# Nanobody variants against plasmid stabilization system protein

Target, plasmid stabilization system protein: MVEIIWTELALSDLNDIAEYIALENVVAAKQLVQTVFTKVERLADFPESGRVPPELEHLNYREVVVSPCRVFYKYDDAKVRILFVMRAERDLRRLMLTKQ

Starting nanobody, numbered sequentially along its chain: QVQLVESGGGMVQPGGSLRLSCAASGFTSRVYMMHWVRRAPGKGPEWVSTIISILDITYYADSVKGRFTISRDNAKNTLYLQMNSLKPEDTALYYCAKLLTFVWVSDLSRGYWGQGTQVTVSS

Here is the predicted structure of the unmutated complex.
């Protein structure tokens, strides 16, 4: 079984998105968070099931999409690392330049 | 430095209840995911429960659903496990953990563990 590692950045990203949505709809925000964790958990059995983000082709990233979230991860050394989460409408290249 | 200290274990009869506590200190950033893990005699670690502070979403192993409740108190930096309807198979050393994985971390450098608190359920 593949180990799944959530980075602090990815958890913080998801929290920020969820709190924003919860301002208008707490039920939808909770359901989003639950779905993200459920979909990411399946990567323990199917670590290469995420799609390759077209903006990051050849950079060994994969993503799971749970609208409006794109959840970015890498799989190596029998570990899936959840690296960051963004809203689907955000410019990924600009976001990558502002992250540590 | 980072410390996790479990307490509240003890001996109880089957059907009894216990409330475990985990005092957390030394973290420099917000902690979004905390776990209870248990280790029965002669067995490997078994995940018990997770709380995600993002809207306080909780998860439980099937073996404890409906009997155990995970909760937290951010003001006291304390994690709890309320254990009801205890069974002999719940006998184990119970750890709280800040793990980087949702299920289980085999590499302790990627997470923080307490020393554990013993729960013994017997007649």
């Amino acid at each position: 079984m593949v180990e799944i590692i959530w980075t602090e950045l990815a958890l913080s990203d998801l929290n920020d998105i969820a709190e924003y949505i919860a301002l208008e709809n707490v039920v939808a925000a909770k359901q989003l968070v639950q779905t993200v964790f459920t979909k990411v958990e399946r990567l323990a059995d199917f670590p290469e099931s995420g799609r390759v983000p077209p903006e990051l082709e050849h950079l060994n990233y994969r993503e799971v999409v749970v609208s409006p979230c794109r959840v970015f991860y890498k799989y190596d050394d029998a570990k899936v690392r959840i690296l960051f989460v963004m809203r689907a409408e955000r410019d990924l290249r600009r976001l990558m330049l502002t992250k540590q | 430095q980072v410390q996790l200290v479990e307490s509240g274990g003890g001996m109880v009869q089957p059907g009894g209840s216990l409330r475990l506590s985990c005092a957390a200190s030394g973290f420099t950033s917000r902690v979004y995911m905390m776990h209870w893990v248990r280790r029965a005699p002669g067995k490997g670690p078994e995940w018990v429960s997770t709380i995600i502070s993002i809207l306080d979403i909780t998860y439980y192993a099937d073996s404890v659903k409906g009997r155990f409740t995970i909760s937290r108190d951010n003001a006291k930096n304390t994690l709890y496990l309320q254990m009801n309807s205890l069974k002999p198979e719940d006998t184990a050393l119970y750890y709280c953990a800040k793990l980087l994985t949702f299920v289980w971390v085999s590499d302790l450098s990627r997470g923080y563990w307490g020393q554990g608190t013993q729960v013994t359920v017997s007649s």

All structures and binding outcomes described here are computed predictions, and none has been measured.

## 1. Ile57Val

Binder Ile57, in CDR2, rests against the target's helical residues Lys30, Val33 and Gln34. Applied to the starting design, Ile57Val is predicted to be highly detrimental to binding.

The variant cannot be placed on the target with confidence. Valine keeps the branched, nonpolar character but is one carbon shorter, which suggests that the full reach of isoleucine matters here. The starting design stays.

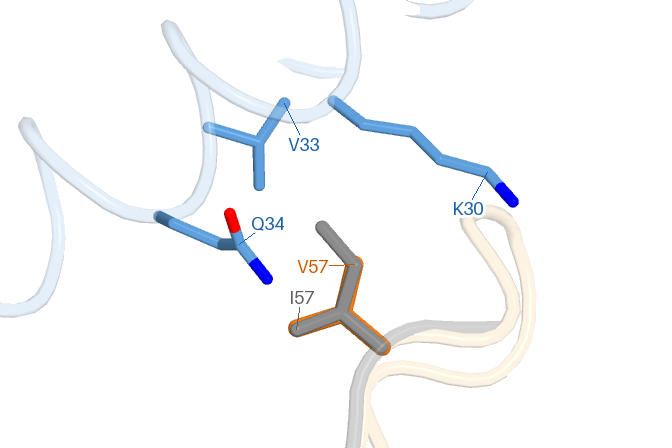
Ile57Val overlaid on the earlier design's pose, with the old side chain in gray, the new one in orange, and target Lys30, Val33 and Gln34 in blue. In every panel, a dashed line is a polar contact in that particular model; the description keeps to bonds found in a majority of the models.

## 2. Thr101Tyr

Binder Thr101, in CDR3, lies against Ile4 on a target strand. With Thr101Tyr, the nanobody is predicted to bind more loosely than the starting design.

No reliable binding geometry emerges, so the tyrosine's contacts are unknown. A large aromatic ring may be hard to accommodate where the loop runs close to the strand. Threonine is retained.

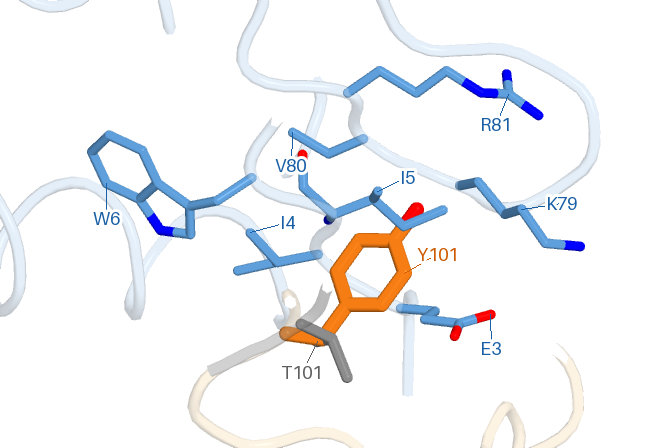
Thr101Tyr overlaid on the earlier pose, near target Glu3, Ile4, Ile5, Trp6 and Lys79.

## 3. Leu55Arg

Binder Leu55, in CDR2, sits against target Ala29 and Lys30. Per the model, Leu55Arg probably impairs recognition of the target severely.

The arrangement of the complex becomes uncertain. Leucine suits the alanine's methyl group and the hydrocarbon stem of the lysine, whereas arginine plausibly spoils that nonpolar fit and brings a positive charge near Lys30. The substitution is dropped.

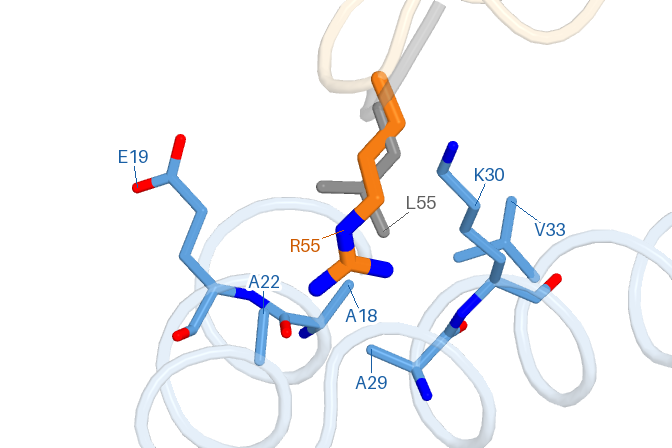
Leu55Arg overlaid on the earlier pose, among target residues including Ala18, Ala22, Ala29 and Lys30.

## 4. Arg30Ser

Binder Arg30, in CDR1, forms a salt bridge with target Glu19. For Arg30Ser, predicted affinity shows a large decline from the starting design.

The model finds no dependable placement for the variant. Serine has neither the length nor the charge to keep the bridge, though the cost could also come from a change in how CDR1 is shaped or presented. Arginine stays.

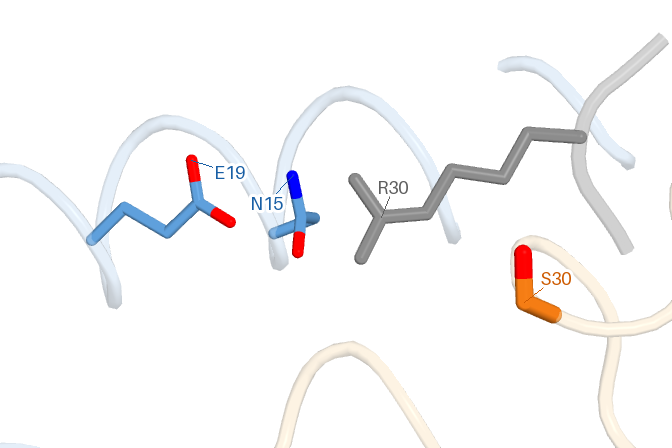
Arg30Ser overlaid on the earlier pose, beside target Asn15 and Glu19.

## 5. Phe102Asn

Binder Phe102, in CDR3, leans on Phe37 of a target helix. Variant Phe102Asn behaves in the prediction as a compromised binder relative to the starting design.

Its position on the target is too uncertain to assign contacts. The likely problem is that a small polar amide makes a poor partner for a nonpolar aromatic ring. Phenylalanine is kept.

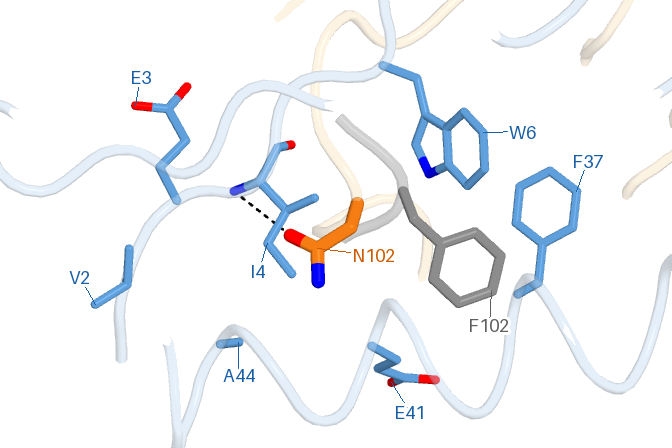
Phe102Asn with target residues including Ile4, Trp6, Phe37 and Glu41.

## 6. Leu55Asn

This substitution puts an uncharged amide in place of binder Leu55, the neighbor of target Ala29 and Lys30. The Leu55Asn variant is expected to be a much weaker binder than the starting design.

The prediction does not settle on a bound geometry. Asparagine is branched like leucine and carries no charge, so polarity at a nonpolar patch is a plausible explanation for both this result and that of arginine. Leucine remains.

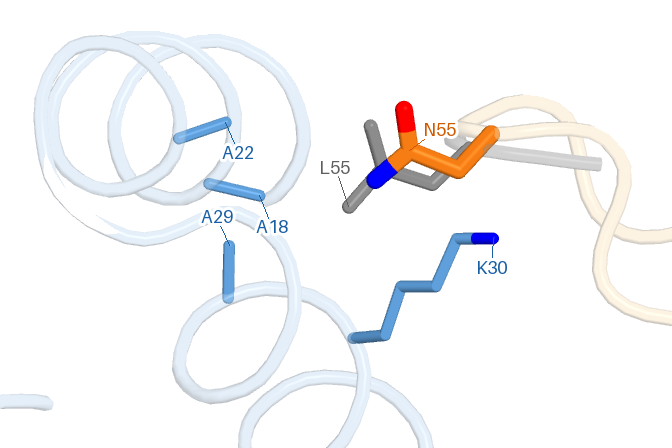
Leu55Asn overlaid on the earlier pose, with target Ala18, Ala22, Ala29 and Lys30.

## 7. Leu55Gly

Glycine removes the side chain with which binder Leu55 meets target Ala29 and Lys30. Applied to the starting design, Leu55Gly is predicted to be detrimental to binding, and it is not carried forward.

Gly55 makes no lasting contact. CDR1 contacts also shift: binder Val31 gains target Leu11 and Asn15, while binder Tyr32 loses Ser12 and Asn15. The penalty is smaller than for arginine or asparagine, suggesting that leaving this patch uncovered costs less than pressing a polar group onto it.

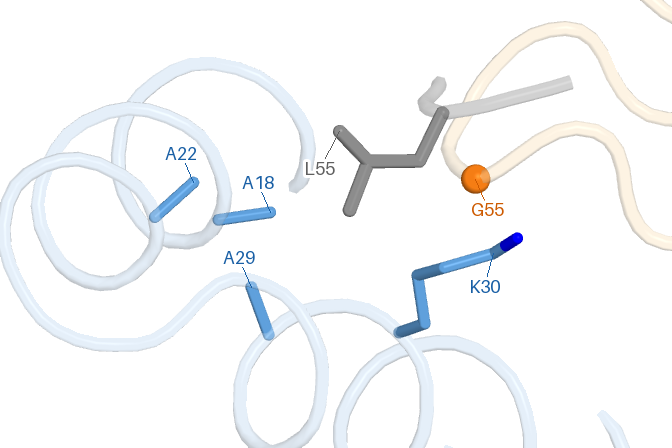
Leu55Gly with target Ala18, Ala22, Ala29 and Lys30.

## 8. Ile54Gln

Binder Ile54, in CDR2, nestles among the target's helical residues Leu14, Asn15 and Val33. The binder that results from Ile54Gln is modelled as far looser than the starting design.

No trustworthy complex is obtained. Leu14 and Val33 make this site largely hydrophobic, and a glutamine amide would probably give up water there without finding enough hydrogen bonds in return. Isoleucine stays.

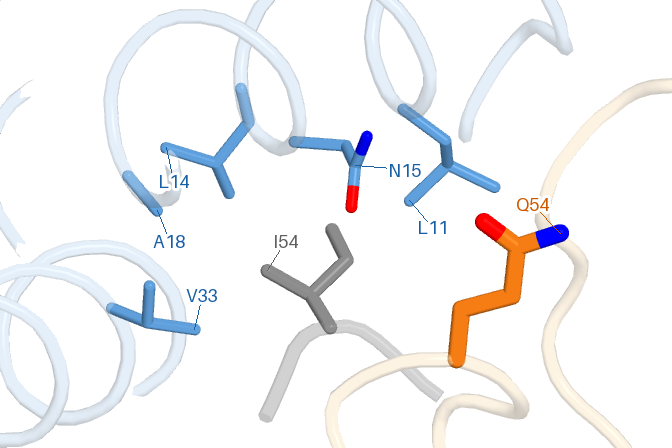
Ile54Gln overlaid on the earlier pose, with target Leu11, Leu14, Asn15, Ala18 and Val33.

## 9. Tyr59Val

Binder Tyr59, in CDR2, only grazes target Gln34 and Phe37. According to the model, Tyr59Val probably causes a large loss of target recognition, and the starting design remains the best design so far.

The variant has no well-defined bound position. Such light contacts do not explain so large a drop. The ring may support neighboring binder residues, but that is conjecture.

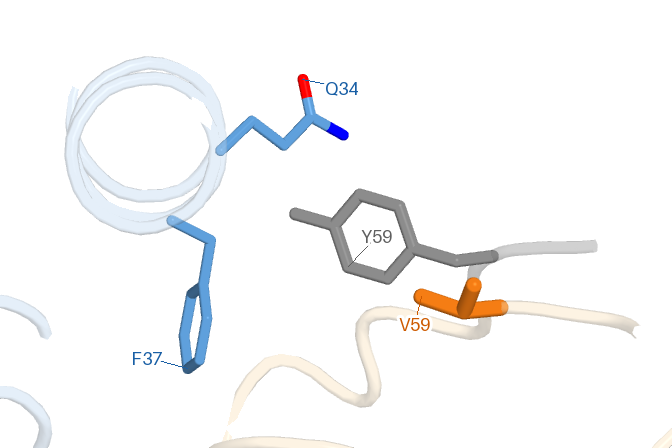
Tyr59Val with target Gln34 and Phe37.

## 10. Leu100Pro

Binder Leu100, in CDR3, touches Ile5 on the target's N-terminal strand. For Leu100Pro, predicted affinity is an improvement over the starting design, and this variant becomes the best design so far.

Pro100 keeps the Ile5 contact and adds a backbone-to-backbone hydrogen bond with target Trp6. Elsewhere, binder Ile54 reaches target Leu11, and binder Arg110 forms a salt bridge with target Glu3. Proline has no backbone NH, so it must accept the hydrogen bond through its carbonyl. Its ring restricts the backbone and may hold CDR3 in a shape suited to pairing with the strand.

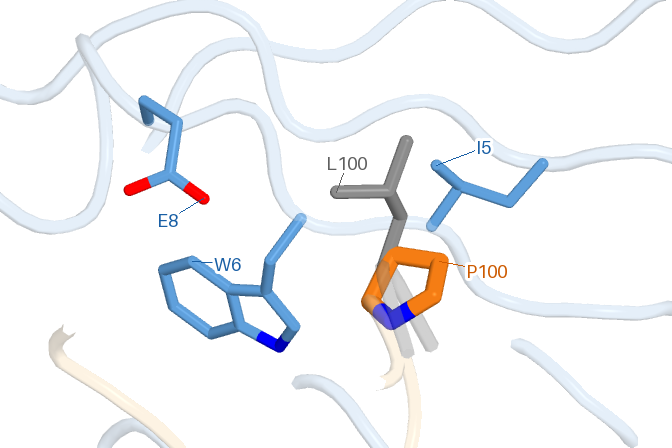
Leu100Pro with target Ile5, Trp6 and Glu8.

## 11. Ile57Val

In the design carrying Pro100, binder Ile57 still meets target Lys30, Val33 and Gln34. On this background, variant Ile57Val behaves in the prediction as a badly compromised binder.

As before, no confident placement results. The added CDR3 contacts apparently cannot make up for a shorter side chain on the helix, which strengthens the case for a close fit at position 57. Isoleucine is retained.

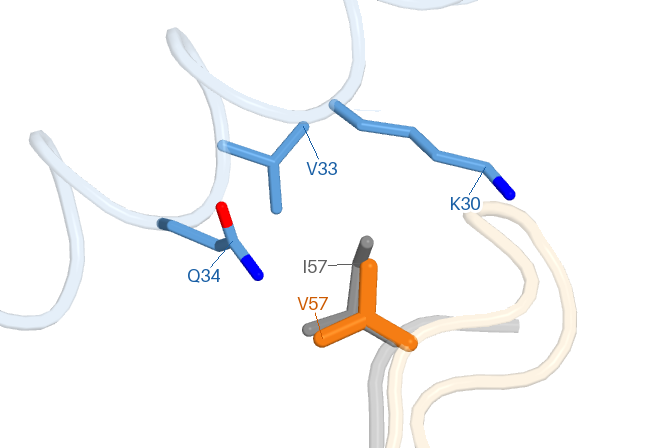
Ile57Val overlaid on the earlier design's pose, against target Lys30, Val33 and Gln34.

## 12. Arg110Ser

Binder Arg110, in CDR3, pairs with target Glu3 but also lies near the like charge of target Lys79. The Arg110Ser variant is predicted to be a far weaker binder than the best design so far.

Ser110 has no persistent contact with the target. Also lost are the packing of binder Met33 against Trp6, that of binder Ile54 against Leu11, and a hydrogen bond from binder Thr101 to the target's Ile4 backbone. The salt bridge seems to outweigh any repulsion from Lys79 and may help seat the wider interface. Arginine is kept.

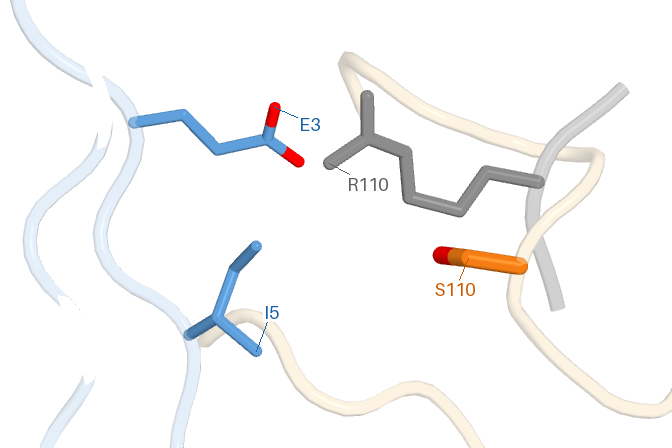
Arg110Ser with target Glu3 and Ile5.

## 13. Ile52Phe

Binder Ile52, in CDR2, presses against target Phe37. Applied to the best design so far, Ile52Phe is predicted to be strongly detrimental to binding.

The model cannot position the variant reliably. Aromatic rings can pair well, but binder Met33 and Phe102 already gather around Phe37, and there may be no room for a larger, rigid side chain. The substitution is set aside.

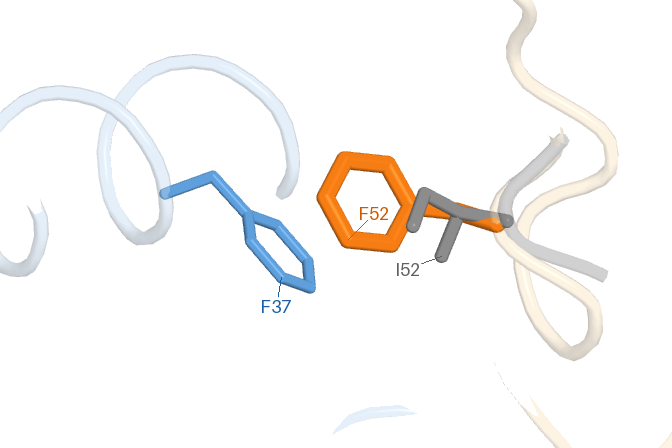
Ile52Phe overlaid on the earlier pose, beside target Phe37.

## 14. Val103Arg

Binder Val103, in CDR3, lies against Glu41 on a target helix. With Val103Arg, the nanobody is predicted to bind more tightly than the best design so far, and the substitution is carried forward alongside Leu100Pro.

Arg103 only brushes Glu41. Binder Trp104 gains contact with target Glu3, while binder Thr101 loses its hydrogen bond to the target's Ile4 backbone. A positive side chain may suit this acidic neighborhood better than valine does, but no salt bridge is modelled for it, and the contacts do not clearly account for the gain.

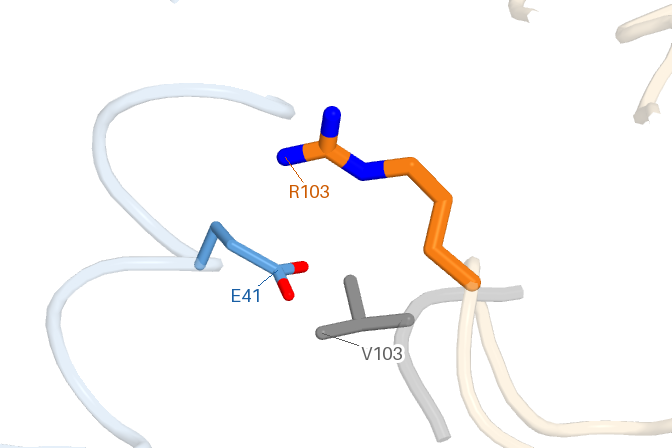
Val103Arg with target Glu41.

## 15. Tyr32Asp

In the best design so far, binder Tyr32 of CDR1 makes only a glancing contact with target Leu11. Per the model, Tyr32Asp probably leaves recognition of the target about as it is.

Asp32 has no stable partner on the target. Tolerance of so large a change in size and charge suggests that the position is peripheral in this design. With no clear gain, tyrosine stays.

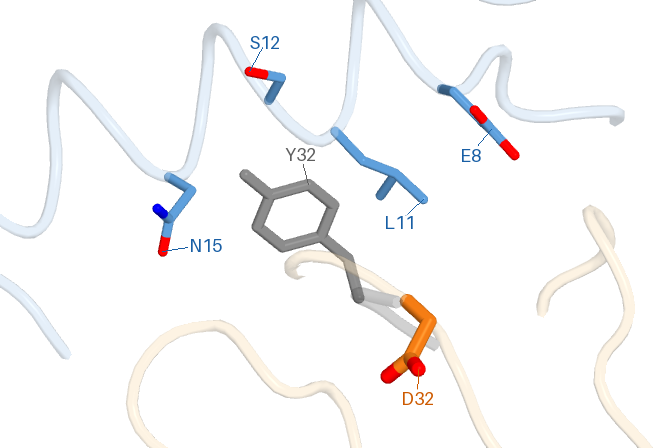
Tyr32Asp with target Glu8, Leu11, Ser12 and Asn15.

## 16. Arg30Tyr

Binder Arg30, paired with target Glu19 in the starting design, has no consistent target contact in the best design so far. For Arg30Tyr, computed affinity declines steeply.

The variant's binding geometry is unresolved, and no lost contact of Arg30 explains the result. The arginine may act indirectly, through loop shape or longer-range attraction to acidic target residues. It is retained.

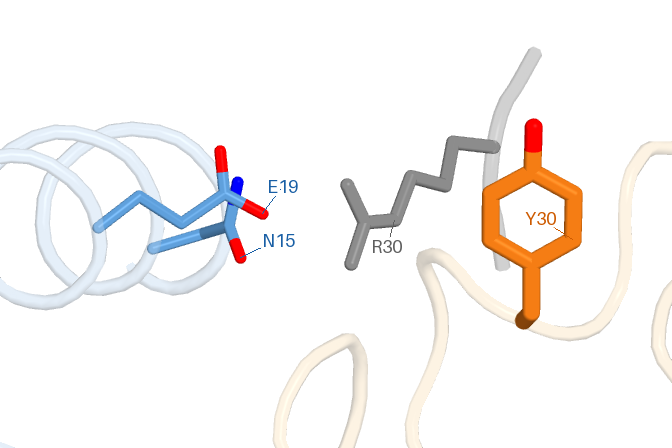
Arg30Tyr overlaid on the earlier pose, near target Asn15 and Glu19.

## 17. Arg30His

Here a compact, mostly neutral ring replaces binder Arg30, which holds no steady contact with the target. Variant Arg30His behaves in the model as a severely compromised binder, and the best design so far is unchanged.

His30 does not engage the target either. Binder Tyr32 picks up target Glu8, but binder Ile54 loses its hold on target Leu11, Leu14 and Val33. Position 30 may therefore influence how the neighboring CDR2 is seated, an indirect role that would also fit the serine and tyrosine results.

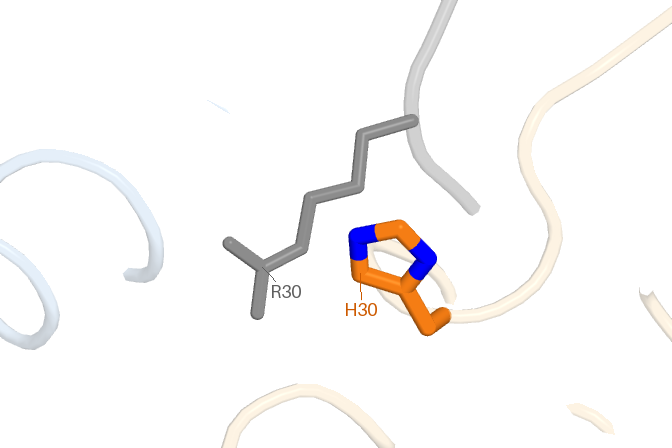
Arg30His with the old binder overlaid on the new pose and no target residue close enough to be drawn.

## 18. Met33Phe

Binder Met33, in CDR1, fits among target Trp6, Leu11 and Phe37. The Met33Phe variant is predicted to be little different in binding from the best design so far.

Phe33 touches the same residues. Meanwhile, the salt bridge from binder Lys98 to target Glu8 disappears, as do the contacts of binder Thr101 and Trp104 with target Glu3. The hydrophobic site appears to accept either side chain, with the ring perhaps offsetting those losses. Methionine is kept.

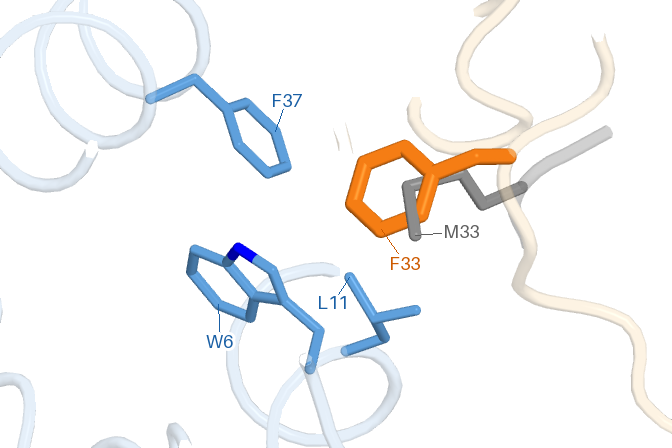
Met33Phe with target Trp6, Leu11 and Phe37.

## 19. Phe102Leu

Binder Phe102 now contacts both Phe37 and Glu41 of the target. Applied to the best design so far, Phe102Leu is predicted to be roughly neutral for binding, and it is not adopted.

Leu102 keeps the contact with Glu41 but not the one with Phe37. Set beside the decline with asparagine, this suggests that nonpolar bulk matters more here than aromaticity, although the two substitutions are made on different backgrounds.

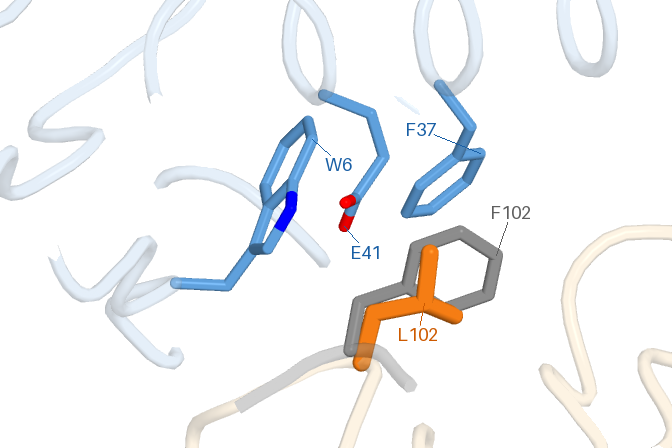
Phe102Leu with target Trp6, Phe37 and Glu41.

## The best design overall

The top-ranked variant is Leu100Pro + Val103Arg. It is predicted to bind far better than the starting design, and its interface is modelled with moderate confidence.

Final sequence: QVQLVESGGGMVQPGGSLRLSCAASGFTSRVYMMHWVRRAPGKGPEWVSTIISILDITYYADSVKGRFTISRDNAKNTLYLQMNSLKPEDTALYYCAKLPTFRWVSDLSRGYWGQGTQVTVSS

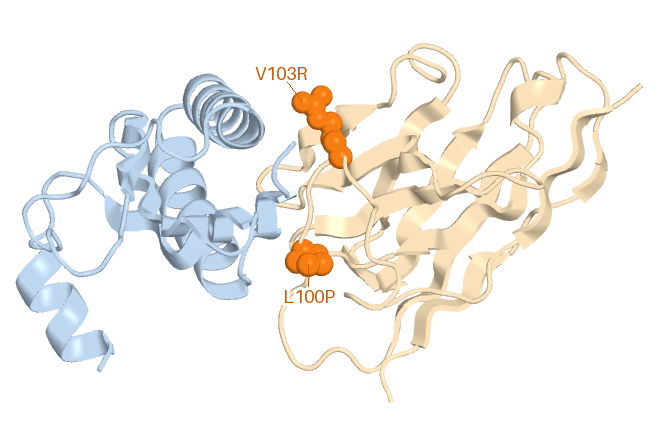
The whole final complex, with the target in pale blue, the binder in pale orange and the side chains of Leu100Pro + Val103Arg as orange spheres.

## What this target wants from a binder

On the target's helices, the predictions favor closely fitted aliphatic side chains from CDR2. Binder Ile52 meets Phe37, Ile54 sits among Leu11, Leu14, Asn15 and Val33, Leu55 covers Ala29 and Lys30, and Ile57 lies along Lys30, Val33 and Gln34. Polar replacements at 54 and 55 are strongly disfavored, and glycine at 55 also carries a cost. Size appears to matter as well, since phenylalanine at 52 and valine at 57 both sharply lower predicted binding.

Along the target's N-terminal strand, the predictions favor proline at binder position 100, with its backbone bonded to Trp6, and arginine at 110, paired with Glu3. Threonine is preferred to bulky tyrosine at 101. Near target Glu41, arginine is preferred to valine at 103, for reasons the contacts leave unclear. Binder Lys98 pairs with target Glu8 and binder Trp104 touches target Glu3, but neither is substituted, so their worth is untested.

The predictions leave some freedom at binder positions 33 and 102, where another large hydrophobic side chain is tolerated, and at 32, which accepts aspartate. They favor keeping Arg30 and Tyr59: both make little or no direct contact in the final design, yet every replacement tried at either position is predicted to weaken binding greatly.